# Side-chain swaps in a nanobody against DGCR6

The starting design is a nanobody modelled against a mostly helical surface of its target, isoform 2 of protein DGCR6 from placental mammals. All structures and binding effects here are computed estimates that experiments would have to confirm.

Target sequence: MVESMAPASSFQQRLSYTTLSDLALALLDGTVFEIVQGLLEIQHLTEKSLYNQRLRLQNEHRVLRQTLRQKHLEAQQSCRPHNLPVLQAAQQRELEAMEHRIREEQQAMDRKIVLELDRKVADQQSTLEKAGVAGFYVTTNPQELTLQMNLLELIRKLQQRSCQVGKAAL

Starting nanobody: QVQLVESGGGLVQPGGSLRLSCVASGFTFFALLMNWFRQAPGKEREFVAGVLLSGGKTYYADSVKGRFTVSRDDAKNTVYLQMNSLKPEDTGVYYCKRMNLMSPDSLWGQGTQVTVSS

Modelled complex:
């Protein structure tokens, strides 16, 4: 079931008969279907790779915290009581420095992820535009993005229908 | 493994407030759009509000502008919907949905019930 996605219904009403006719013509030789499937696979692999990179970084931070806490505990257990306040002050600074570094690394990872995904969207839009698929151009406008998503859903549904009928020619 | 879980719904009087949460697990949080939808009994799902994850731009249905606010917390993989000045017509099941240009499936949560009693 295809749900209406657009916050601005006027852009949905721009899916004219001419646009649908141009889309139908572009789909006849099957090249657009292959392009869309390739872009889908690349997007999926990219998202999976970026998520795994983020997860690895989070695990590295978990291990770093555990290691530091154990190191601090062992030092406190071997410390003479007179020296304990000085030790604890040094350990607090070390902990704060580690947490600051962890935050910087997490923020940098998330910025990298956003930049890579933005690049992928622009590349996908440009690829479809150059392939002659009506309705595609580089944009970050949410309403226009939603229209493009609806067009891609239609293309995918048409591909499924074409595949099921087993058409060798029309 | 990919899941979206909504929470924070409940029964509230007209004029009240609720804050909904949508927690993404696995891969879903860095979607191009994270949108909130709602469905009243016997009606179609309708768009409520959303956020573009790149740059954080928010956008709203006319019926909720000025009353609802979308926000996100990347550290918790969570998108929020703050609903103020609630009206009986806001009653329904609220869903979050991740949306990418290249999305092979429509991923919805189970939803969270919001009831504004008159």

Numbering is sequential along each chain, with no antibody scheme applied. In the binder's first loop, CDR1, Phe27 and Phe30 lie against target Tyr51, Arg54 and Ile113. CDR2 reaches target Asp118 and Pro142. In CDR3, Leu101 and Met102 settle among target side chains including Leu39, Leu40, Met149 and Leu152.

Each variant makes swaps in the working design, meaning the best binder so far, and is compared with it.

## F27Y/S54R/L101V

Binder Phe27 rests on target Tyr51, Ser54 hydrogen-bonds to target Asp118, and Leu101 contacts target Gln125, Gln148, Met149 and Leu152. Predicted affinity is greatly diminished after these swaps.

The variant has no reliable placement on the target, so its contacts cannot be read. Shortening residue 101 may leave a gap, but any of the three swaps could contribute.

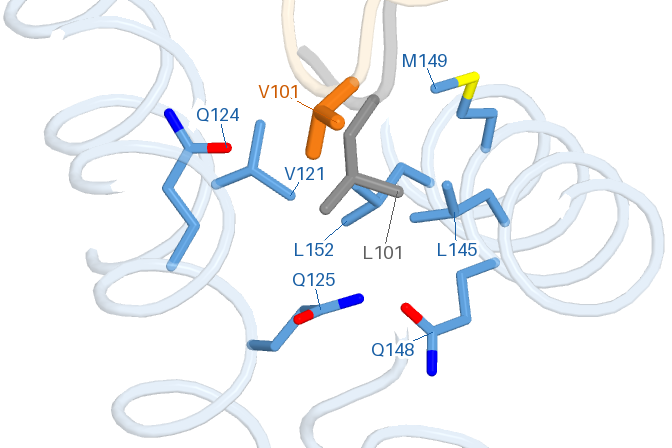
L101V, with the old side chain gray and the new one orange, among target residues in blue, including Gln125, Met149 and Leu152. In every panel, a dashed line is a polar contact in that particular model; the text goes by what most predictions agree on, which may be fewer bonds.

## G26E/Y59F/N100S

Binder Gly26 grazes target Tyr51, Tyr59 lies on target Pro142, and Asn100 hydrogen-bonds to target Glu47. Once these swaps are made, the binder is expected to grip more loosely than the working design.

Glu26 remains peripheral and Phe59 keeps the proline contact, while binder Phe30 changes some partners. Ser100 only brushes target Gln43, Glu47 and Met149, making the lost hydrogen bond a plausible cost.

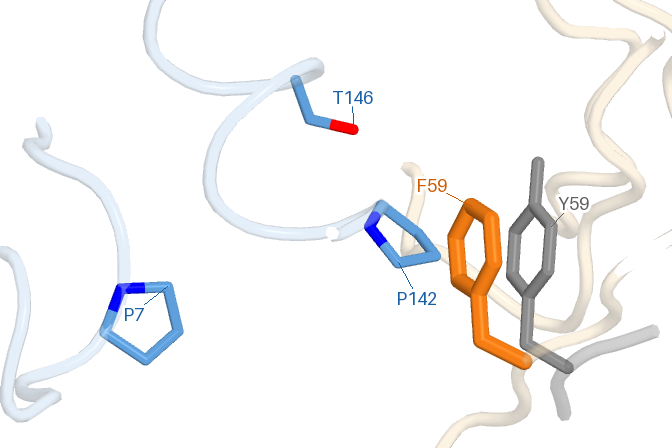
Y59F beside target Pro7, Pro142 and Thr146.

## L101S

This swap changes only binder Leu101, which sits against target Gln125, Gln148, Met149 and Leu152. Modelled engagement of the target wanes sharply.

No dependable pose emerges. Serine is small and polar, so it probably cannot replace the nonpolar surface that leucine buries between the target helices.

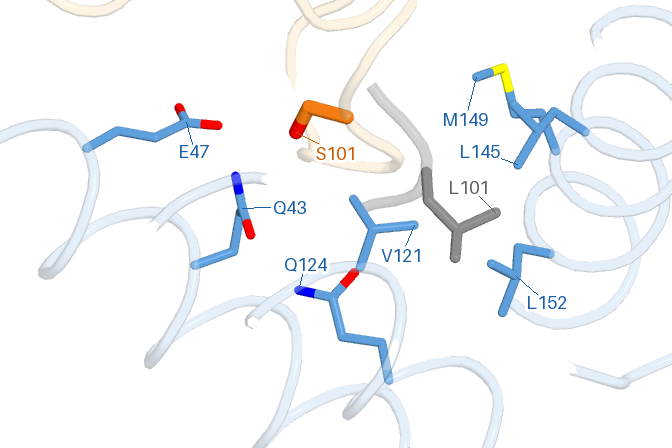
L101S, overlaid on the earlier design's pose, with target residues including Val121, Met149 and Leu152.

## G26S/L32R/Y59F

Binder Leu32 contacts target Val121, Leu145 and Met149, while Gly26 skims target Tyr51 and Tyr59 meets target Pro142. Computed affinity falls below that of the working design.

Arg32 forms a salt bridge with target Asp118, Phe59 keeps its contact, and Ser26 has no stable partner. The binder shifts, and its Ser54 loses the hydrogen bond to that same aspartate. The new charge pair may not repay the lost hydrophobic packing.

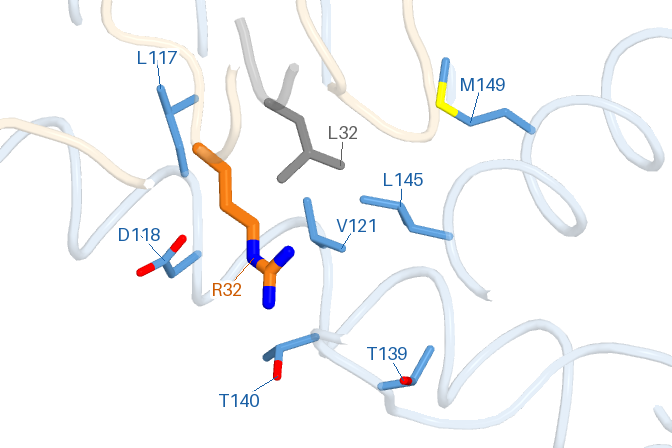
L32R near target Asp118, Val121, Thr140 and Leu145.

## F27L/L33S/N100S

Binder Phe27 and Leu33 lean on target Tyr51 and Met149 respectively, and Asn100 bonds to target Glu47. With these swaps, the predicted grip is far looser.

The binder cannot be placed with confidence. All three side chains shrink, which may weaken several contacts at once.

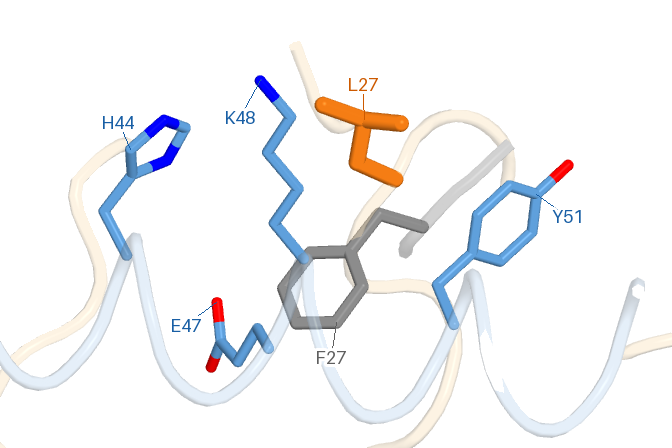
F27L beside target His44, Glu47, Lys48 and Tyr51.

## N100Q

Binder Asn100, the hydrogen-bond partner of target Glu47, gains one methylene group while keeping its amide. Predicted engagement intensifies, and this variant becomes the working design.

Gln100 lies against target Gln43, so the extra reach may fit this polar stretch of helix better. The following comparisons start from this new model, in which some other contacts also differ.

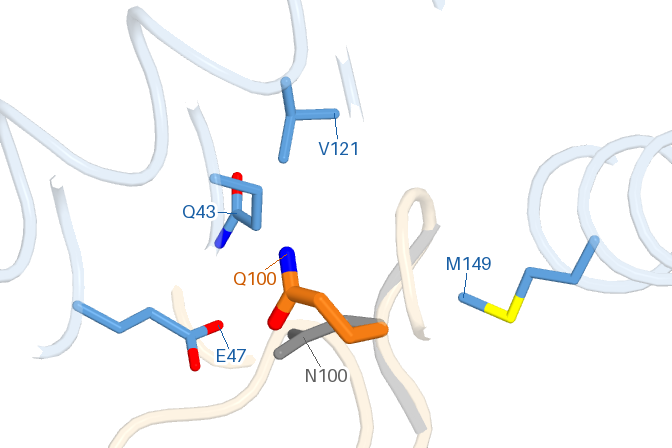
N100Q with target Gln43, Glu47, Val121 and Met149.

## G26Q/L53V/L101I

Binder Gly26 now makes a backbone hydrogen bond to target Tyr51. Leu53 covers target Val114 and Leu117, and Leu101 keeps its place by target Met149 and Leu152. Predicted affinity drops far below the working design's.

There is no trustworthy pose to inspect. Valine and isoleucine branch closer to the backbone than leucine and may fit poorly despite being hydrophobic, though losing glycine's flexibility could also matter.

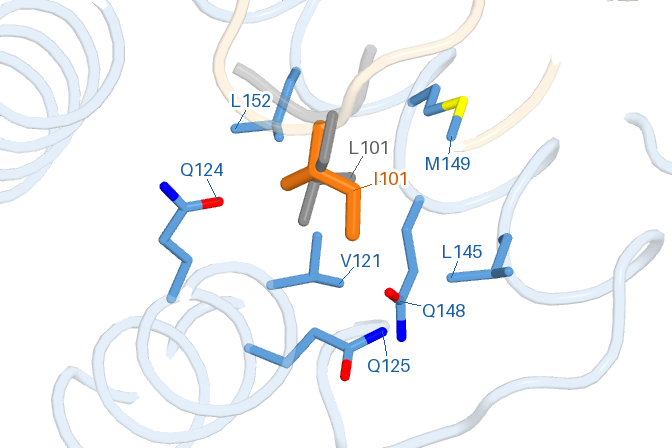
L101I amid target Gln125, Gln148, Met149 and Leu152.

## L52I/R98Y/P104A

Binder Leu52 lightly touches target Thr140 and Leu145, Arg98 forms a salt bridge with target Glu47, and Pro104's backbone hydrogen-bonds to target Arg156. After these swaps, the binder is expected to hold on more loosely.

Ile52 gains target Pro142, but Tyr98 has no lasting contact and Ala104 only marginal ones. Binder Asp74 and Asn77 also lose hydrogen bonds to target Arg54. These polar losses probably outweigh the added packing.

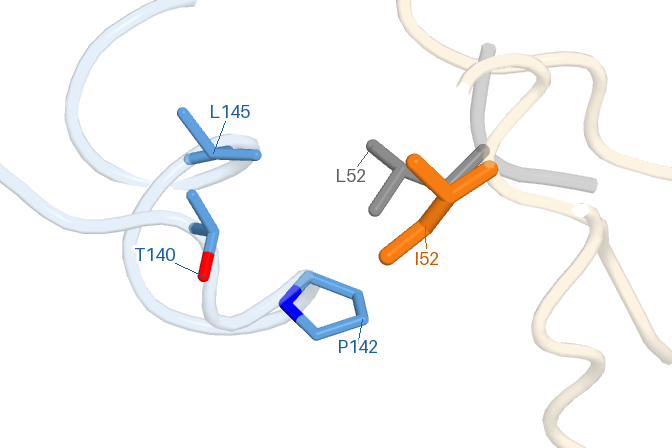
L52I next to target Thr140, Pro142 and Leu145.

## K57R

Binder Lys57, which just reaches target Pro142, is exchanged for another positive residue. Computed engagement persists about unchanged, and the swap is not carried forward.

Arg57 hydrogen-bonds to the backbone of target Thr140. At the edge of an interface, such a bond may do little more than replace one with water.

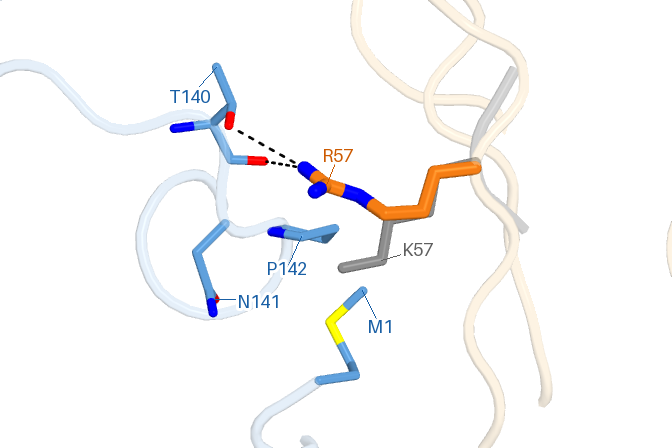
K57R near target Thr140, Asn141 and Pro142.

## G26F/L52V/R98V

Binder Gly26 bonds to target Tyr51, Leu52 grazes target Thr140 and Leu145, and Arg98 pairs with target Glu47. The variant's modelled affinity is diminished.

Val52 meets target Pro142, but neither Phe26 nor Val98 finds a steady partner. The binder moves, its framework gaining target Phe11 and Gln12 while losing bonds to target Arg54. Removing the salt bridge is again a possible cause, though it is not isolated.

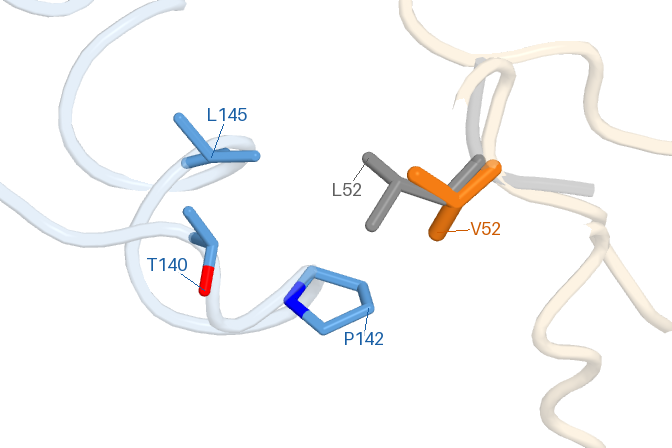
L52V alongside target Thr140, Pro142 and Leu145.

## L101A

Binder Leu101, nestled against target Gln125, Gln148, Met149 and Leu152, becomes alanine. Once this swap is made, the predicted grip is much weaker.

No convincing bound arrangement is found. Alanine is nonpolar yet fares poorly, as serine does, which suggests that this site needs side-chain volume.

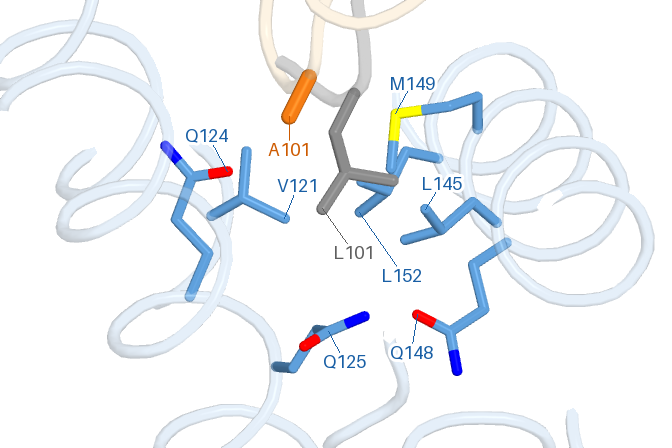
L101A facing target Gln125, Gln148, Met149 and Leu152.

## L101F/M102F/S103Q

Binder Leu101 and Met102 share target Leu152, and the methionine also contacts target Leu39, Leu40, Gln43 and Gln124. Binder Ser103's backbone bonds to target Arg156. Predicted engagement falls steeply.

Phe101 adds target Val121, Gln124, Phe136 and Leu145, Phe102 adds target Val36 and Leu128, and Gln103 loses steady contact. The broader packing does not explain the result. Two adjacent rings might strain the loop, or the lost bond might matter.

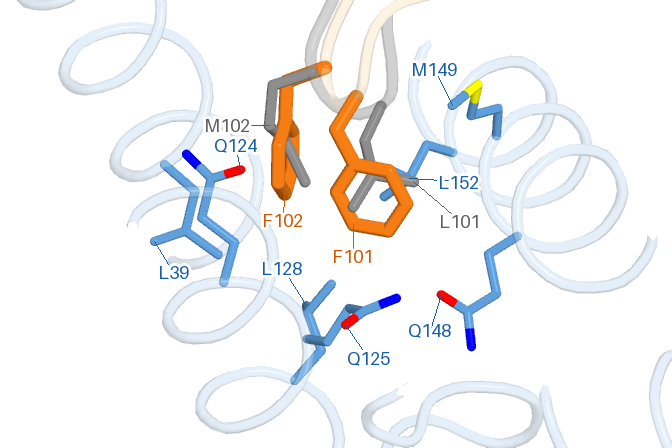
L101F/M102F among target Leu39, Gln124, Leu128, Met149 and Leu152.

## F27W/F30L/Y59F

In the working design, Phe27 touches target His44, Phe30 spans target Arg54, Asp110, Ile113 and Val114, and Tyr59 meets target Pro142. Computed affinity is greatly reduced by these swaps.

Trp27 adds target Tyr51 and Phe59 keeps its partner, but Leu30 merely skims target Leu117. Binder Phe29 gains contacts, while Leu32 and Leu33 lose target Met149. Removing the ring at 30 or enlarging the one at 27 may unseat CDR1.

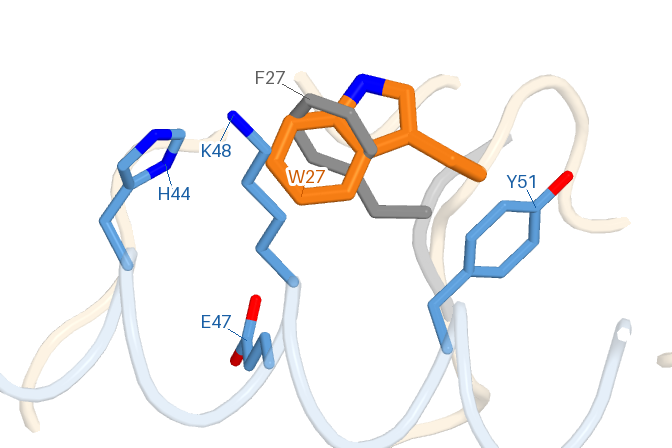
F27W against target His44, Glu47, Lys48 and Tyr51.

## F30M/Q100S/P104Q

Binder Phe30 covers the patch around target Ile113, Gln100 lies on target Gln43, and Pro104's backbone bonds to target Arg156. With all three replaced, the binder is expected to grip far more loosely.

Its position is too uncertain to assign contacts. The result fits a need for the ring at 30, but the two CDR3 swaps prevent a firm conclusion.

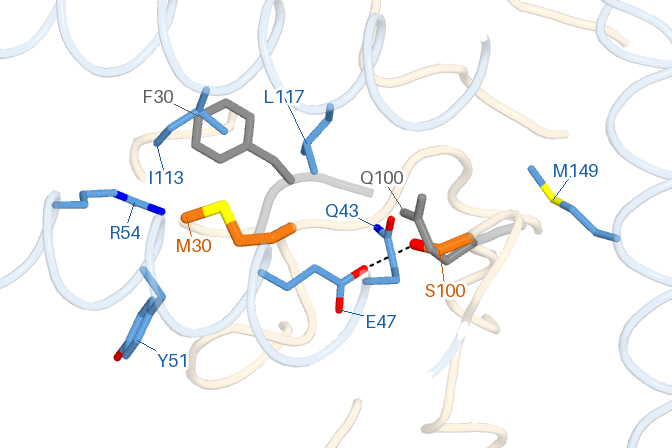
F30M/Q100S with target Gln43, Glu47, Arg54 and Ile113.

## M102W

Binder Met102 fits among target Leu39, Leu40, Gln43, Gln124 and Leu152. With tryptophan there, modelled engagement weakens greatly.

No reliable pose results. A rigid double ring is probably too bulky for a space that accommodates flexible methionine.

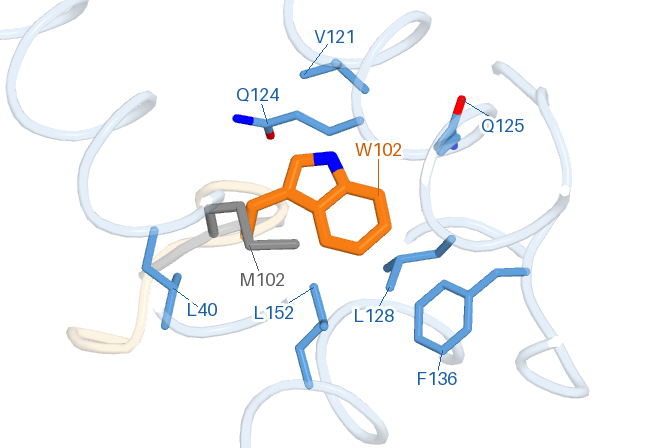
M102W near target Leu40, Gln124, Leu128 and Leu152.

## M102K

The same binder methionine, bordered by target Leu39, Leu40 and Leu152, becomes lysine. Predicted affinity is far lower than the working design's.

Again the complex is uncertain. Lysine is long and flexible like methionine, so the likely problem is the cost of burying a charge among leucines.

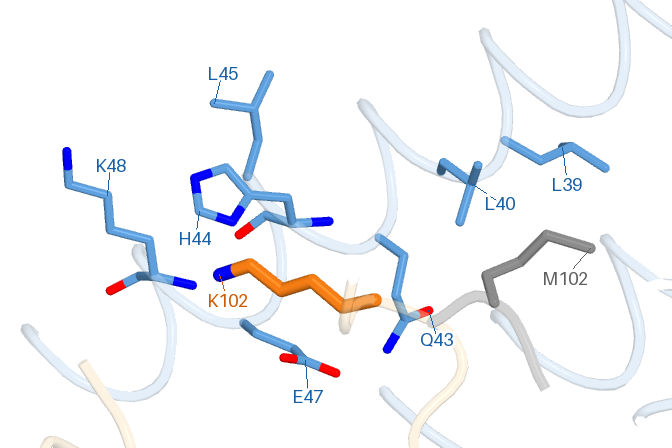
M102K, overlaid on the earlier design's pose, near target Leu39, Leu40, Gln43 and Glu47.

## L53R/S54T/L101F

Binder Leu53 rests on target Val114 and Leu117, Ser54 bonds to target Asp118, and Leu101 contacts target Gln125, Gln148, Met149 and Leu152. Once these swaps are made, the binder is predicted to grip more tightly, and all three enter the working design.

Arg53 keeps leucine's contacts and adds a salt bridge to target Asp118, which Thr54 both bonds to and lies against. Phe101 retains its predecessor's partners and adds target Val121, Gln124, Phe136 and Leu145. The pose shifts, bringing binder Phe29 onto target Leu50, Tyr51 and Arg54 as binder Asp74 and Asn77 release that arginine.

Both charge pairing and fuller packing may help, and no swap can take sole credit. Phenylalanine at 101 is evidently tolerated here, so the poor showing of L101F/M102F/S103Q probably involves its companion swaps.

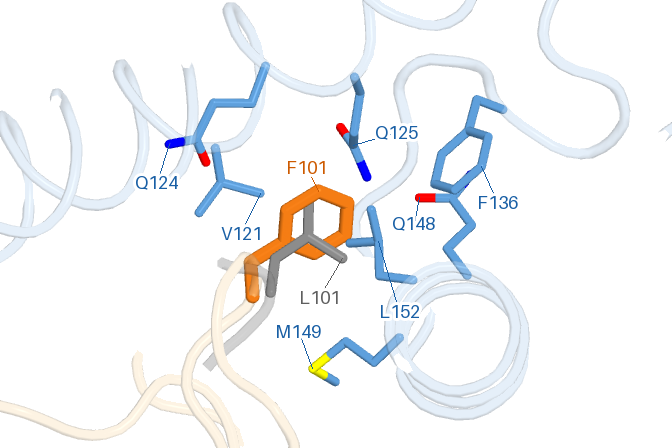
L101F surrounded by target Val121, Gln125, Phe136, Met149 and Leu152.

## The design carrying L53R/S54T/N100Q/L101F

The best design overall combines N100Q with L53R/S54T/L101F. It is predicted to bind far better than the starting design, and its interface is modelled with confidence.

Final nanobody: QVQLVESGGGLVQPGGSLRLSCVASGFTFFALLMNWFRQAPGKEREFVAGVLRTGGKTYYADSVKGRFTVSRDDAKNTVYLQMNSLKPEDTGVYYCKRMQFMSPDSLWGQGTQVTVSS

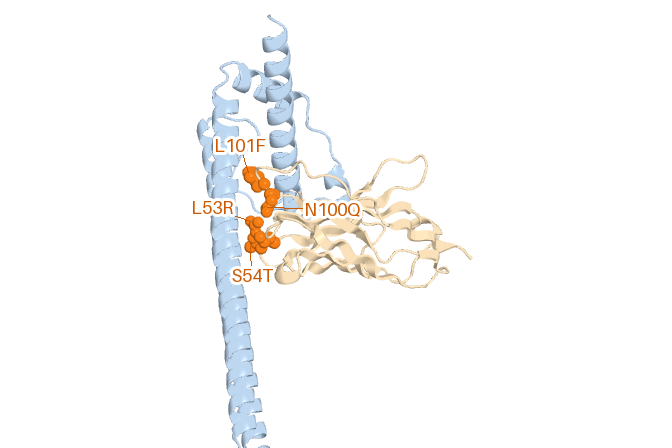
The whole final complex, with the target pale blue, the binder pale orange and the side chains changed from the start as orange spheres.

## What this target wants from a binder

The predictions favor a hydrophobic pair in CDR3. Binder position 101 needs bulk, leucine or phenylalanine, against target Met149 and Leu152. Position 102 suits flexible, uncharged methionine beside target Leu39 and Leu40. At binder position 100, glutamine is preferred to asparagine, and in the final model it hydrogen-bonds to target Glu47.

Support for the other loops comes from combined swaps and is less direct. The favored CDR1 keeps phenylalanines at 27, 29 and 30 over the region around target Tyr51 and Ile113, with leucines at 32 and 33 on target Met149. The favored CDR2 meets target Asp118 with arginine at 53 and a small hydroxyl side chain at 54.

The clearest things to avoid are small residues at binder position 101 and tryptophan or lysine at 102. Replacing binder Gly26, Phe27, Phe30 or Arg98 also looks risky. Added contacts alone do not ensure better predicted binding, so weigh each against what the swap gives up.